The starting design is a 76-residue minibinder that lays three helices against the death effector domain (DED) of the CASP8 and FADD-like apoptosis regulator from Pongo abelii. All complexes here are computer models, and every binding outcome is a prediction drawn from them, not a measurement.

Target sequence: DYRVLMAEIGEDLDKSDVSSLIFLMKDYMGRGKISKEKSFLDLVVELEKLNLVAPDQLDLLEKCLKNIHRIDLKTKIQK

Starting binder sequence: PSEEERERERRRDRRELRPIVRRNLKRAGGNPEAAKEAYHELIDFMIRLAEGKSPEVVESLKEMKRDVDEIIEELA

Co-folded model of the target and the binder:
């Protein structure tokens, strides 16, 4: 299940990783949506609203996970 | 926004970006080329998604790409 997969990924990321990804996406989302309280799932929802992420469009997330050196999580998505 | 506000935002962005890049460089074993490769792959992909749609986003992403390169060179 796509939603369960995203939740599992979010649980494996530490807060620094999530904050890093949110910051890197700031130009897409606008600065008003950058918050330390946002979760990985919150980030995914925002990117889905922008049509940058979908269950069949995960390239952006794969590159994000590679960027923070979580190849194990990138591999999970590719399945 | 004034030119002063834009400059202030750029300085803040660079300050926030530095610890992010430092952490990624450490995870890459201190290898600047490996760290740059991962960042370039992500940022170039983000630029491609914004091309033709939002020139402001494209320019901001190019600036971040330059900032990442400079920070990696400083830390390496």
């Amino acid at each position: 299940d796509y939603r369960v997969l995203m939740a599992e990924i979010g649980e494996d990321l530490d807060k620094s990783d999530v904050s890093s990804l949110i910051f890197l996406m700031k130009d897409y989302m606008g600065r008003g949506k950058i918050s330390k309280e946002k979760s990985f799932l919150d980030l995914v929802v925002e990117l889905e609203k922008l049509n940058l992420v979908a269950p069949d469009q995960l390239d952006l997330l794969e590159k994000c996970l590679k960027n923070i050196h979580r190849i194990d999580l990138k591999t999970k998505i590719q399945k | 926004p004034s030119e002063e506000e834009r400059e202030r935002e750029r300085r803040r962005d660079r300050r926030e970006l530095r610890p992010i890049v430092r952490r990624n460089l450490k995870r890459a074993g201190g290898n600047p080329e490996a760290a740059k490769e991962a960042y370039h792959e992500l940022i170039d992909f983000m630029i491609r998604l914004a091309e033709g749609k939002s020139p402001e986003v494209v320019e901001s992403l190019k600036e971040m790409k330059r900032d990442v390169d400079e920070i990696i060179e400083e830390l390496a």

Target residues are always labelled as such; all others are the binder's. On helix 1, Glu9 and Asp13 form salt bridges with target Arg31, while Asp13, Glu16, Leu17 and Ile20 gather around target Phe23. Further along, Arg23 and Arg27 pair with target Asp14 and Asp17, and Asn24 hydrogen-bonds to target Asn67 and His69.

Helix 2 is more hydrophobic. Tyr39 rests on target Leu24 and Asn67, Phe45 on target Asp59, Leu60 and Lys63, Met46 on target Met25 and Tyr28, and Leu49 on target Leu52. Helix 3 covers target Asp27 with Val57, Ser60 and Leu61. Each candidate is made from the best design so far, the incumbent, and compared with it.

The first candidate, Ala34Glu with Leu49Ile, may well bind as tightly as the incumbent, according to the prediction. On helix 2, Ala34 has no steady partner, and glutamate only grazes target His69. Isoleucine, which branches closer to the backbone than leucine, keeps target Leu52 and adds target Tyr28. The extra packing brings no net gain here, and the starting design stays.

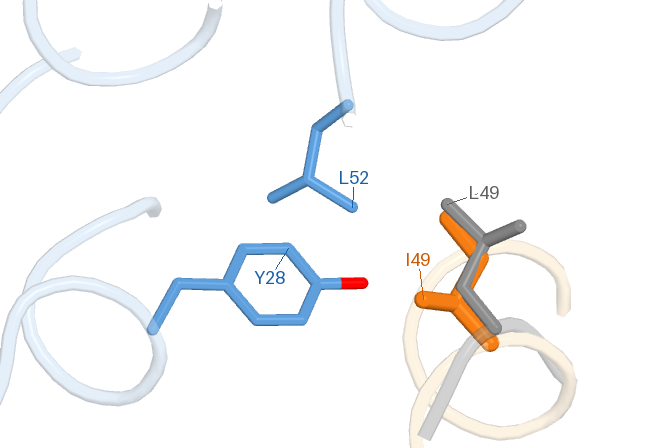
Leu49Ile beside target Tyr28 and Leu52, with the old side chain gray, the new one orange and target residues blue. These views use one predicted model apiece and draw its polar contacts as dashes; the text counts only contacts that most of the models share.

With Glu16Trp and Phe45Met, the binder is predicted to hold the target just as the incumbent does. Tryptophan keeps the contact with target Phe23 and also reaches target Lys36. Methionine covers the same three target residues as Phe45, suggesting that a long hydrophobic chain can stand in for the ring. Neither mutation is kept.

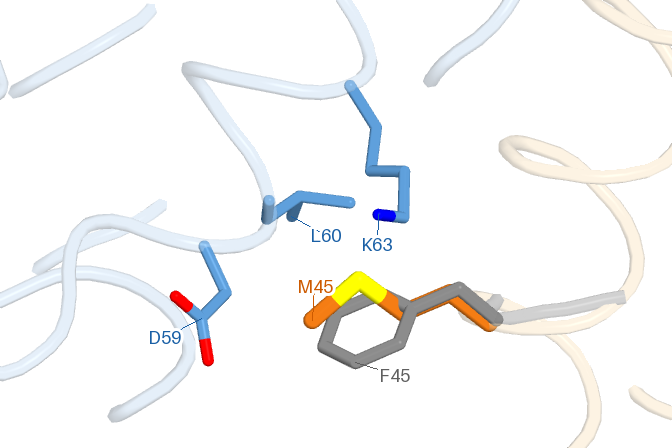
Phe45Met with target Asp59, Leu60 and Lys63.

When Arg23Lys with Tyr39Ser is set against the incumbent, its computed binding is indistinguishable. Lysine preserves the positive charge and both salt bridges, and hydrogen-bonds to target Ser16 where arginine packed. The small Ser39 loses target Leu24 and scarcely reaches target Asn67. The contacts do not show why this loss is tolerated, and the incumbent stands.

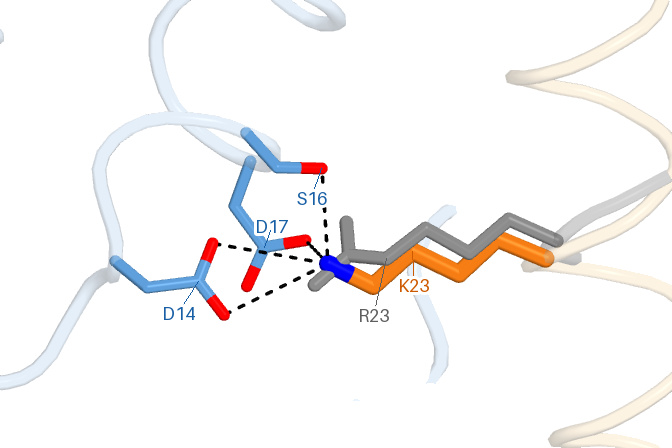
Arg23Lys with target Asp14, Ser16 and Asp17.

For Arg27Leu with Val57His, predicted affinity declines. Leucine still lies against target His69, but cannot make arginine's salt bridges to target Asp14 and Asp17 or its hydrogen bond to the backbone of target Ile68. Histidine retains valine's packing and adds a hydrogen bond to the backbone of target Asp27. Losing the arginine is therefore the likelier cause, and the pair is dropped.

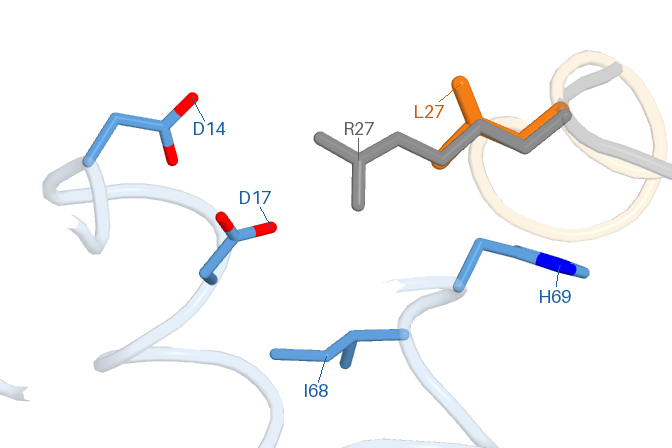
Arg27Leu with target Asp14, Asp17, Ile68 and His69.

Note that Val57Ile with Ser60Asn, both on helix 3, leaves modelled affinity as it is. Valine touches target Asp27 and Tyr28, whereas isoleucine touches only the tyrosine. Asparagine takes over serine's hydrogen bond to target Asp27. Elsewhere, Leu61 leaves that aspartate and Arg27 loses its bridge to target Asp14. The incumbent is unchanged.

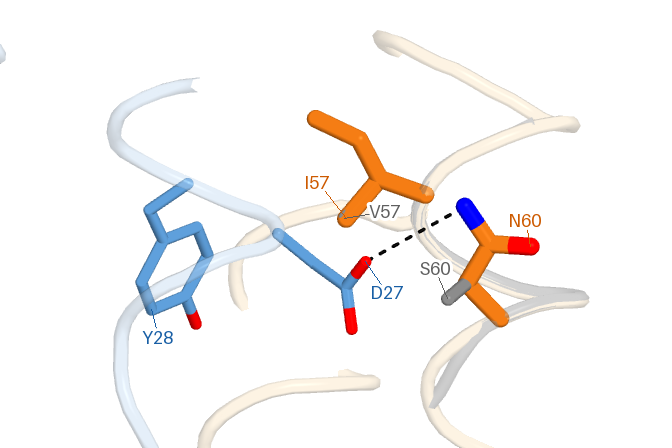
Val57Ile and Ser60Asn with target Asp27 and Tyr28.

Taken as a pair, Leu17Lys and Asn24His are expected to give about the same binding as the incumbent. Lysine's long carbon chain still lies on target Phe23, although its charge sits near target Lys26. Histidine keeps only asparagine's hydrogen bond to the backbone of target Asn67. New contacts along helix 2 may offset these costs. The pair is not adopted.

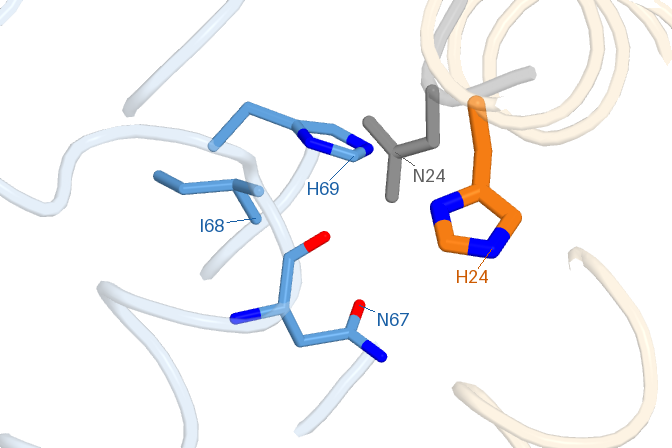
Asn24His with target Asn67, Ile68 and His69.

With Phe45Val and Met46Phe, the binder is predicted to hold the target more loosely. The short valine reaches target Lys63 but gives up target Asp59 and Leu60. Phe46 picks up that leucine and keeps methionine's packing partners, though the backbone hydrogen bond to target Tyr28 disappears. Moving the ring one position along apparently fails to replace what is lost, so the incumbent remains.

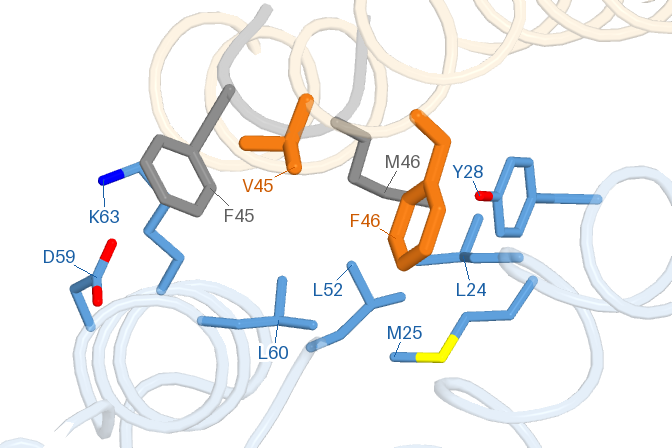
Phe45Val and Met46Phe among target residues including Met25, Tyr28, Asp59, Leu60 and Lys63.

Set against the incumbent, Glu9Trp with Ile20Ser is slightly superior in computed binding. Tryptophan gives up the salt bridge to target Arg31 but still lies against it, as aromatic rings often do with arginine. Binder position 20 trades packing on target Ser20 and Phe23 for a hydrogen bond to that serine, which may suit a polar partner. Either mutation could supply the small gain, and both enter the new incumbent.

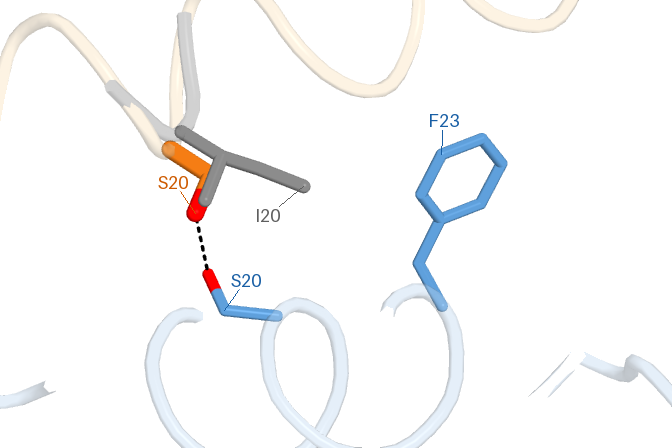
The binder's Ile20Ser with target Ser20 and Phe23.

For Arg23Asn with Asn24Leu, predicted affinity falls steeply. The shorter, neutral Asn23 loses the salt bridge to target Asp17 and the hydrogen bond to the backbone of target Ser16. Leu24 replaces hydrogen bonds to target Asn67 and His69 with packing against target Ser20 and Ile68. Nearby, Arg27 also lets go of target Ile68 and His69. This patch seems to need its polar network, and the candidate is discarded.

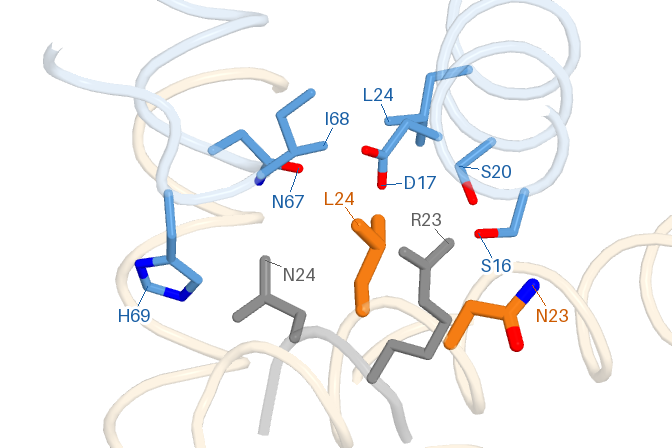
Arg23Asn and Asn24Leu among target residues including Ser16, Asp17, Ser20, Asn67, Ile68 and His69.

Trp9Gln with Leu49Ile improves modelled affinity. Glutamine lies against target Arg31 as tryptophan did, with a smaller, polar side chain. Isoleucine again adds target Tyr28 to the contact with target Leu52. That packing may help, but it gave no net gain alongside Ala34Glu, so it cannot simply take the credit. Both mutations are carried forward.

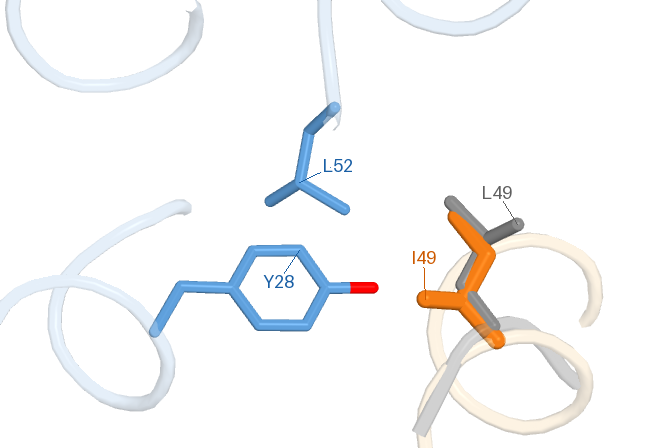
Leu49Ile with target Tyr28 and Leu52.

The candidate with Ala34Glu and Tyr39His may well bind less tightly than the incumbent, the prediction suggests. Position 34 has no steady target contact before or after. Histidine, smaller and more polar than tyrosine, only brushes target Leu24 and Asn67, which makes lost packing at position 39 the more plausible cause. Neither mutation is kept.

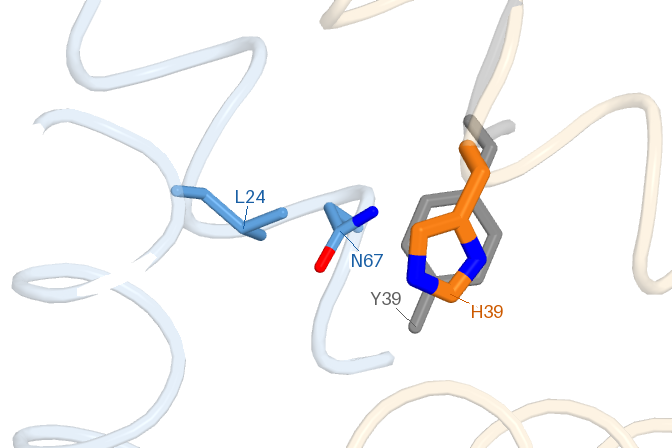
Tyr39His with target Leu24 and Asn67.

With Gln9Trp and Phe45Tyr, the binder is expected to bind more loosely. Both positions keep their target partners, so their own contacts explain little, though Arg23 loses its salt bridge to target Asp17. Glutamine may suit position 9 better, or the added hydroxyl may sit poorly near target Leu60. The incumbent stays.

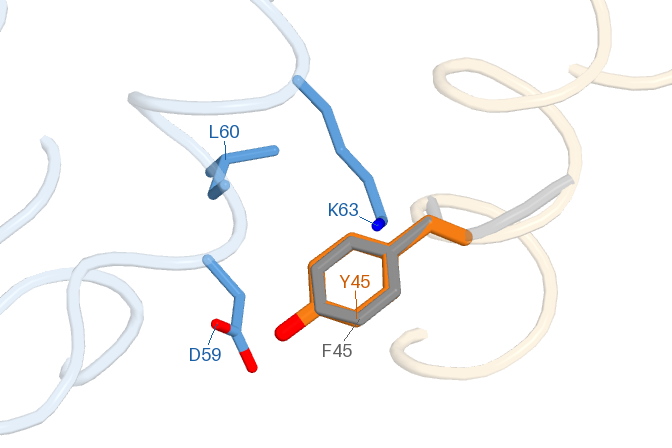
Phe45Tyr with target Asp59, Leu60 and Lys63.

When Tyr39His with Ile49Leu is compared with the incumbent, its computed binding is inferior. Histidine again makes only glancing contact where tyrosine packed. Leucine merely skims target Tyr28, Leu52 and Leu60, whereas isoleucine sat against the first two. Helix 2 thus appears to loosen in two places, and the pair is set aside.

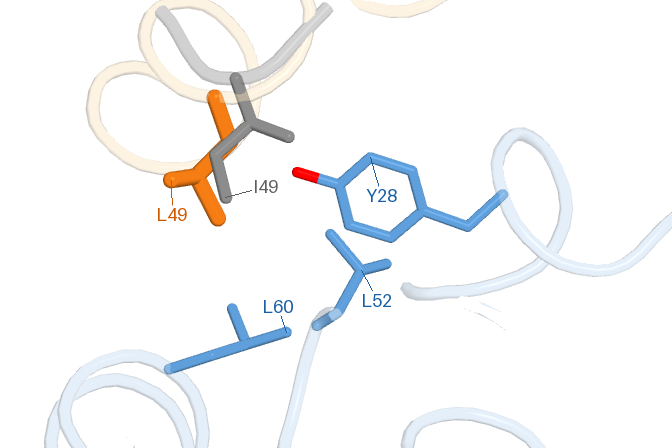
Ile49Leu with target Tyr28, Leu52 and Leu60.

For Gln9Leu with Tyr39Phe, predicted affinity drops sharply. Leucine hardly reaches target Arg31, while phenylalanine keeps tyrosine's packing on target Leu24 and Asn67. Elsewhere, Arg23 loses its hydrogen bond to the backbone of target Ser16. Both mutations remove a polar group, but the contacts do not account for so large a drop. The incumbent holds.

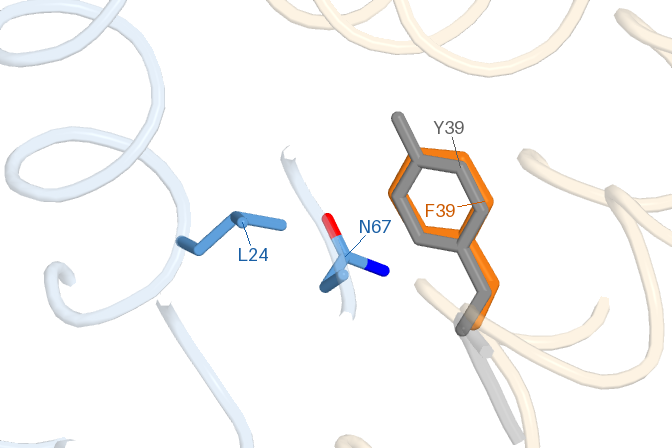
Tyr39Phe with target Leu24 and Asn67.

Val57Ile with Ser60Asn, tried again on the present incumbent, improves modelled affinity. Isoleucine once more keeps target Tyr28 and releases target Asp27. Asparagine preserves the hydrogen bond to that aspartate and restores packing that Ser60 no longer makes in this background. Ile49 now shares target Tyr28 with Ile57, which may also explain why a formerly neutral pair helps. Both mutations are carried forward, a reminder that an outcome depends on the surrounding design.

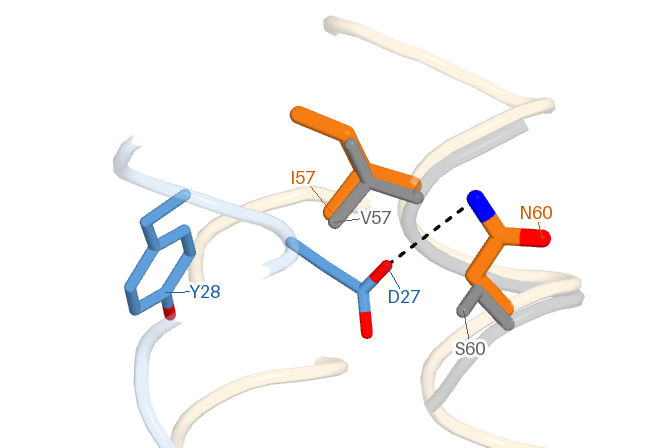
Val57Ile and Ser60Asn beside target Asp27 and Tyr28.

Taken together, Tyr39Thr and Phe45Lys are predicted to give far weaker binding than the incumbent. Both aromatic rings on helix 2 are removed, and a positive charge replaces the one beside target Leu60 and Lys63. The binder can no longer be placed reliably, so lost packing and charge repulsion are only possible reasons. The candidate is rejected.

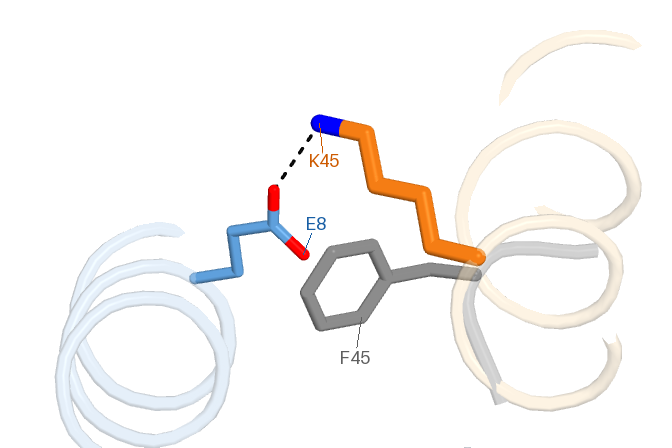
Phe45Lys with target Glu8, the old binder laid onto the new pose.

With Tyr39Leu and Ile57Val, the binder is expected to bind much more loosely. The mutations remove the ring that lay on target Leu24 and Asn67 and shorten the side chain on target Tyr28. The modelled placement is too uncertain to read new contacts. Valine served at position 57 in earlier incumbents, so suspicion falls mainly on Leu39. Neither mutation is kept.

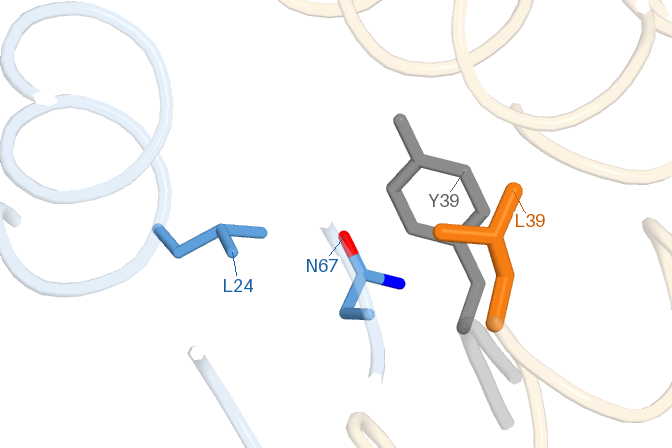
Tyr39Leu with target Leu24 and Asn67.

The best design overall carries Glu9Gln, Ile20Ser, Leu49Ile, Val57Ile and Ser60Asn. It is predicted to bind far better than the starting design, and its interface is modelled with confidence.

Final binder sequence: PSEEERERQRRRDRRELRPSVRRNLKRAGGNPEAAKEAYHELIDFMIRIAEGKSPEIVENLKEMKRDVDEIIEELA

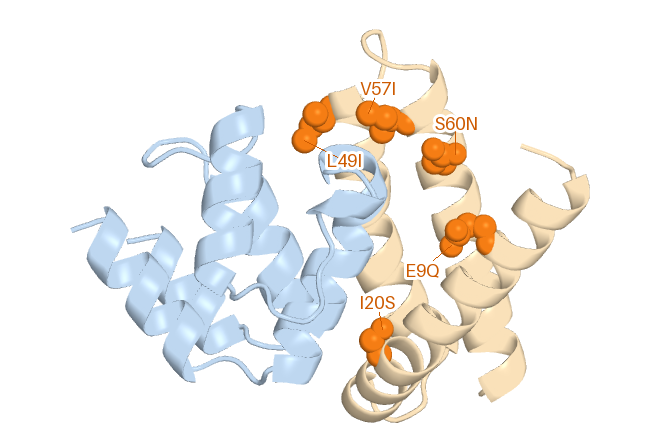
The final complex, with the target pale blue, the binder pale orange and side chains that differ from the start as orange spheres.

On helix 1, the predictions favor a polar network: positive side chains at positions 23 and 27 facing target Asp17, and a hydrogen-bonding residue at 24 for the backbone of target Asn67. Asp13, Glu16 and Leu17 cover target Phe23. Glutamine at 9 and serine at 20 belong to favored pairs, though neither is tested alone and the binder's Ser20 has no steady contact in the final model.

On helices 2 and 3, they favor tyrosine at 39, a large hydrophobic residue at 45, and Met46, Ile49 and Ile57 around target Tyr28, with Asn60 bonding to target Asp27. Glu41, which pairs with target Lys63 and Lys66, and the packing residues Leu42 and Met64 also carry the interface but are never varied.

The predictions argue against swapping the polar network for leucines, against valine, lysine or tyrosine at 45, and against leucine at 9. Replacing Tyr39 is also risky, although serine is tolerated there in the starting background. Since all these mutations come in pairs, each preference is an inference, best rechecked whenever neighboring positions change.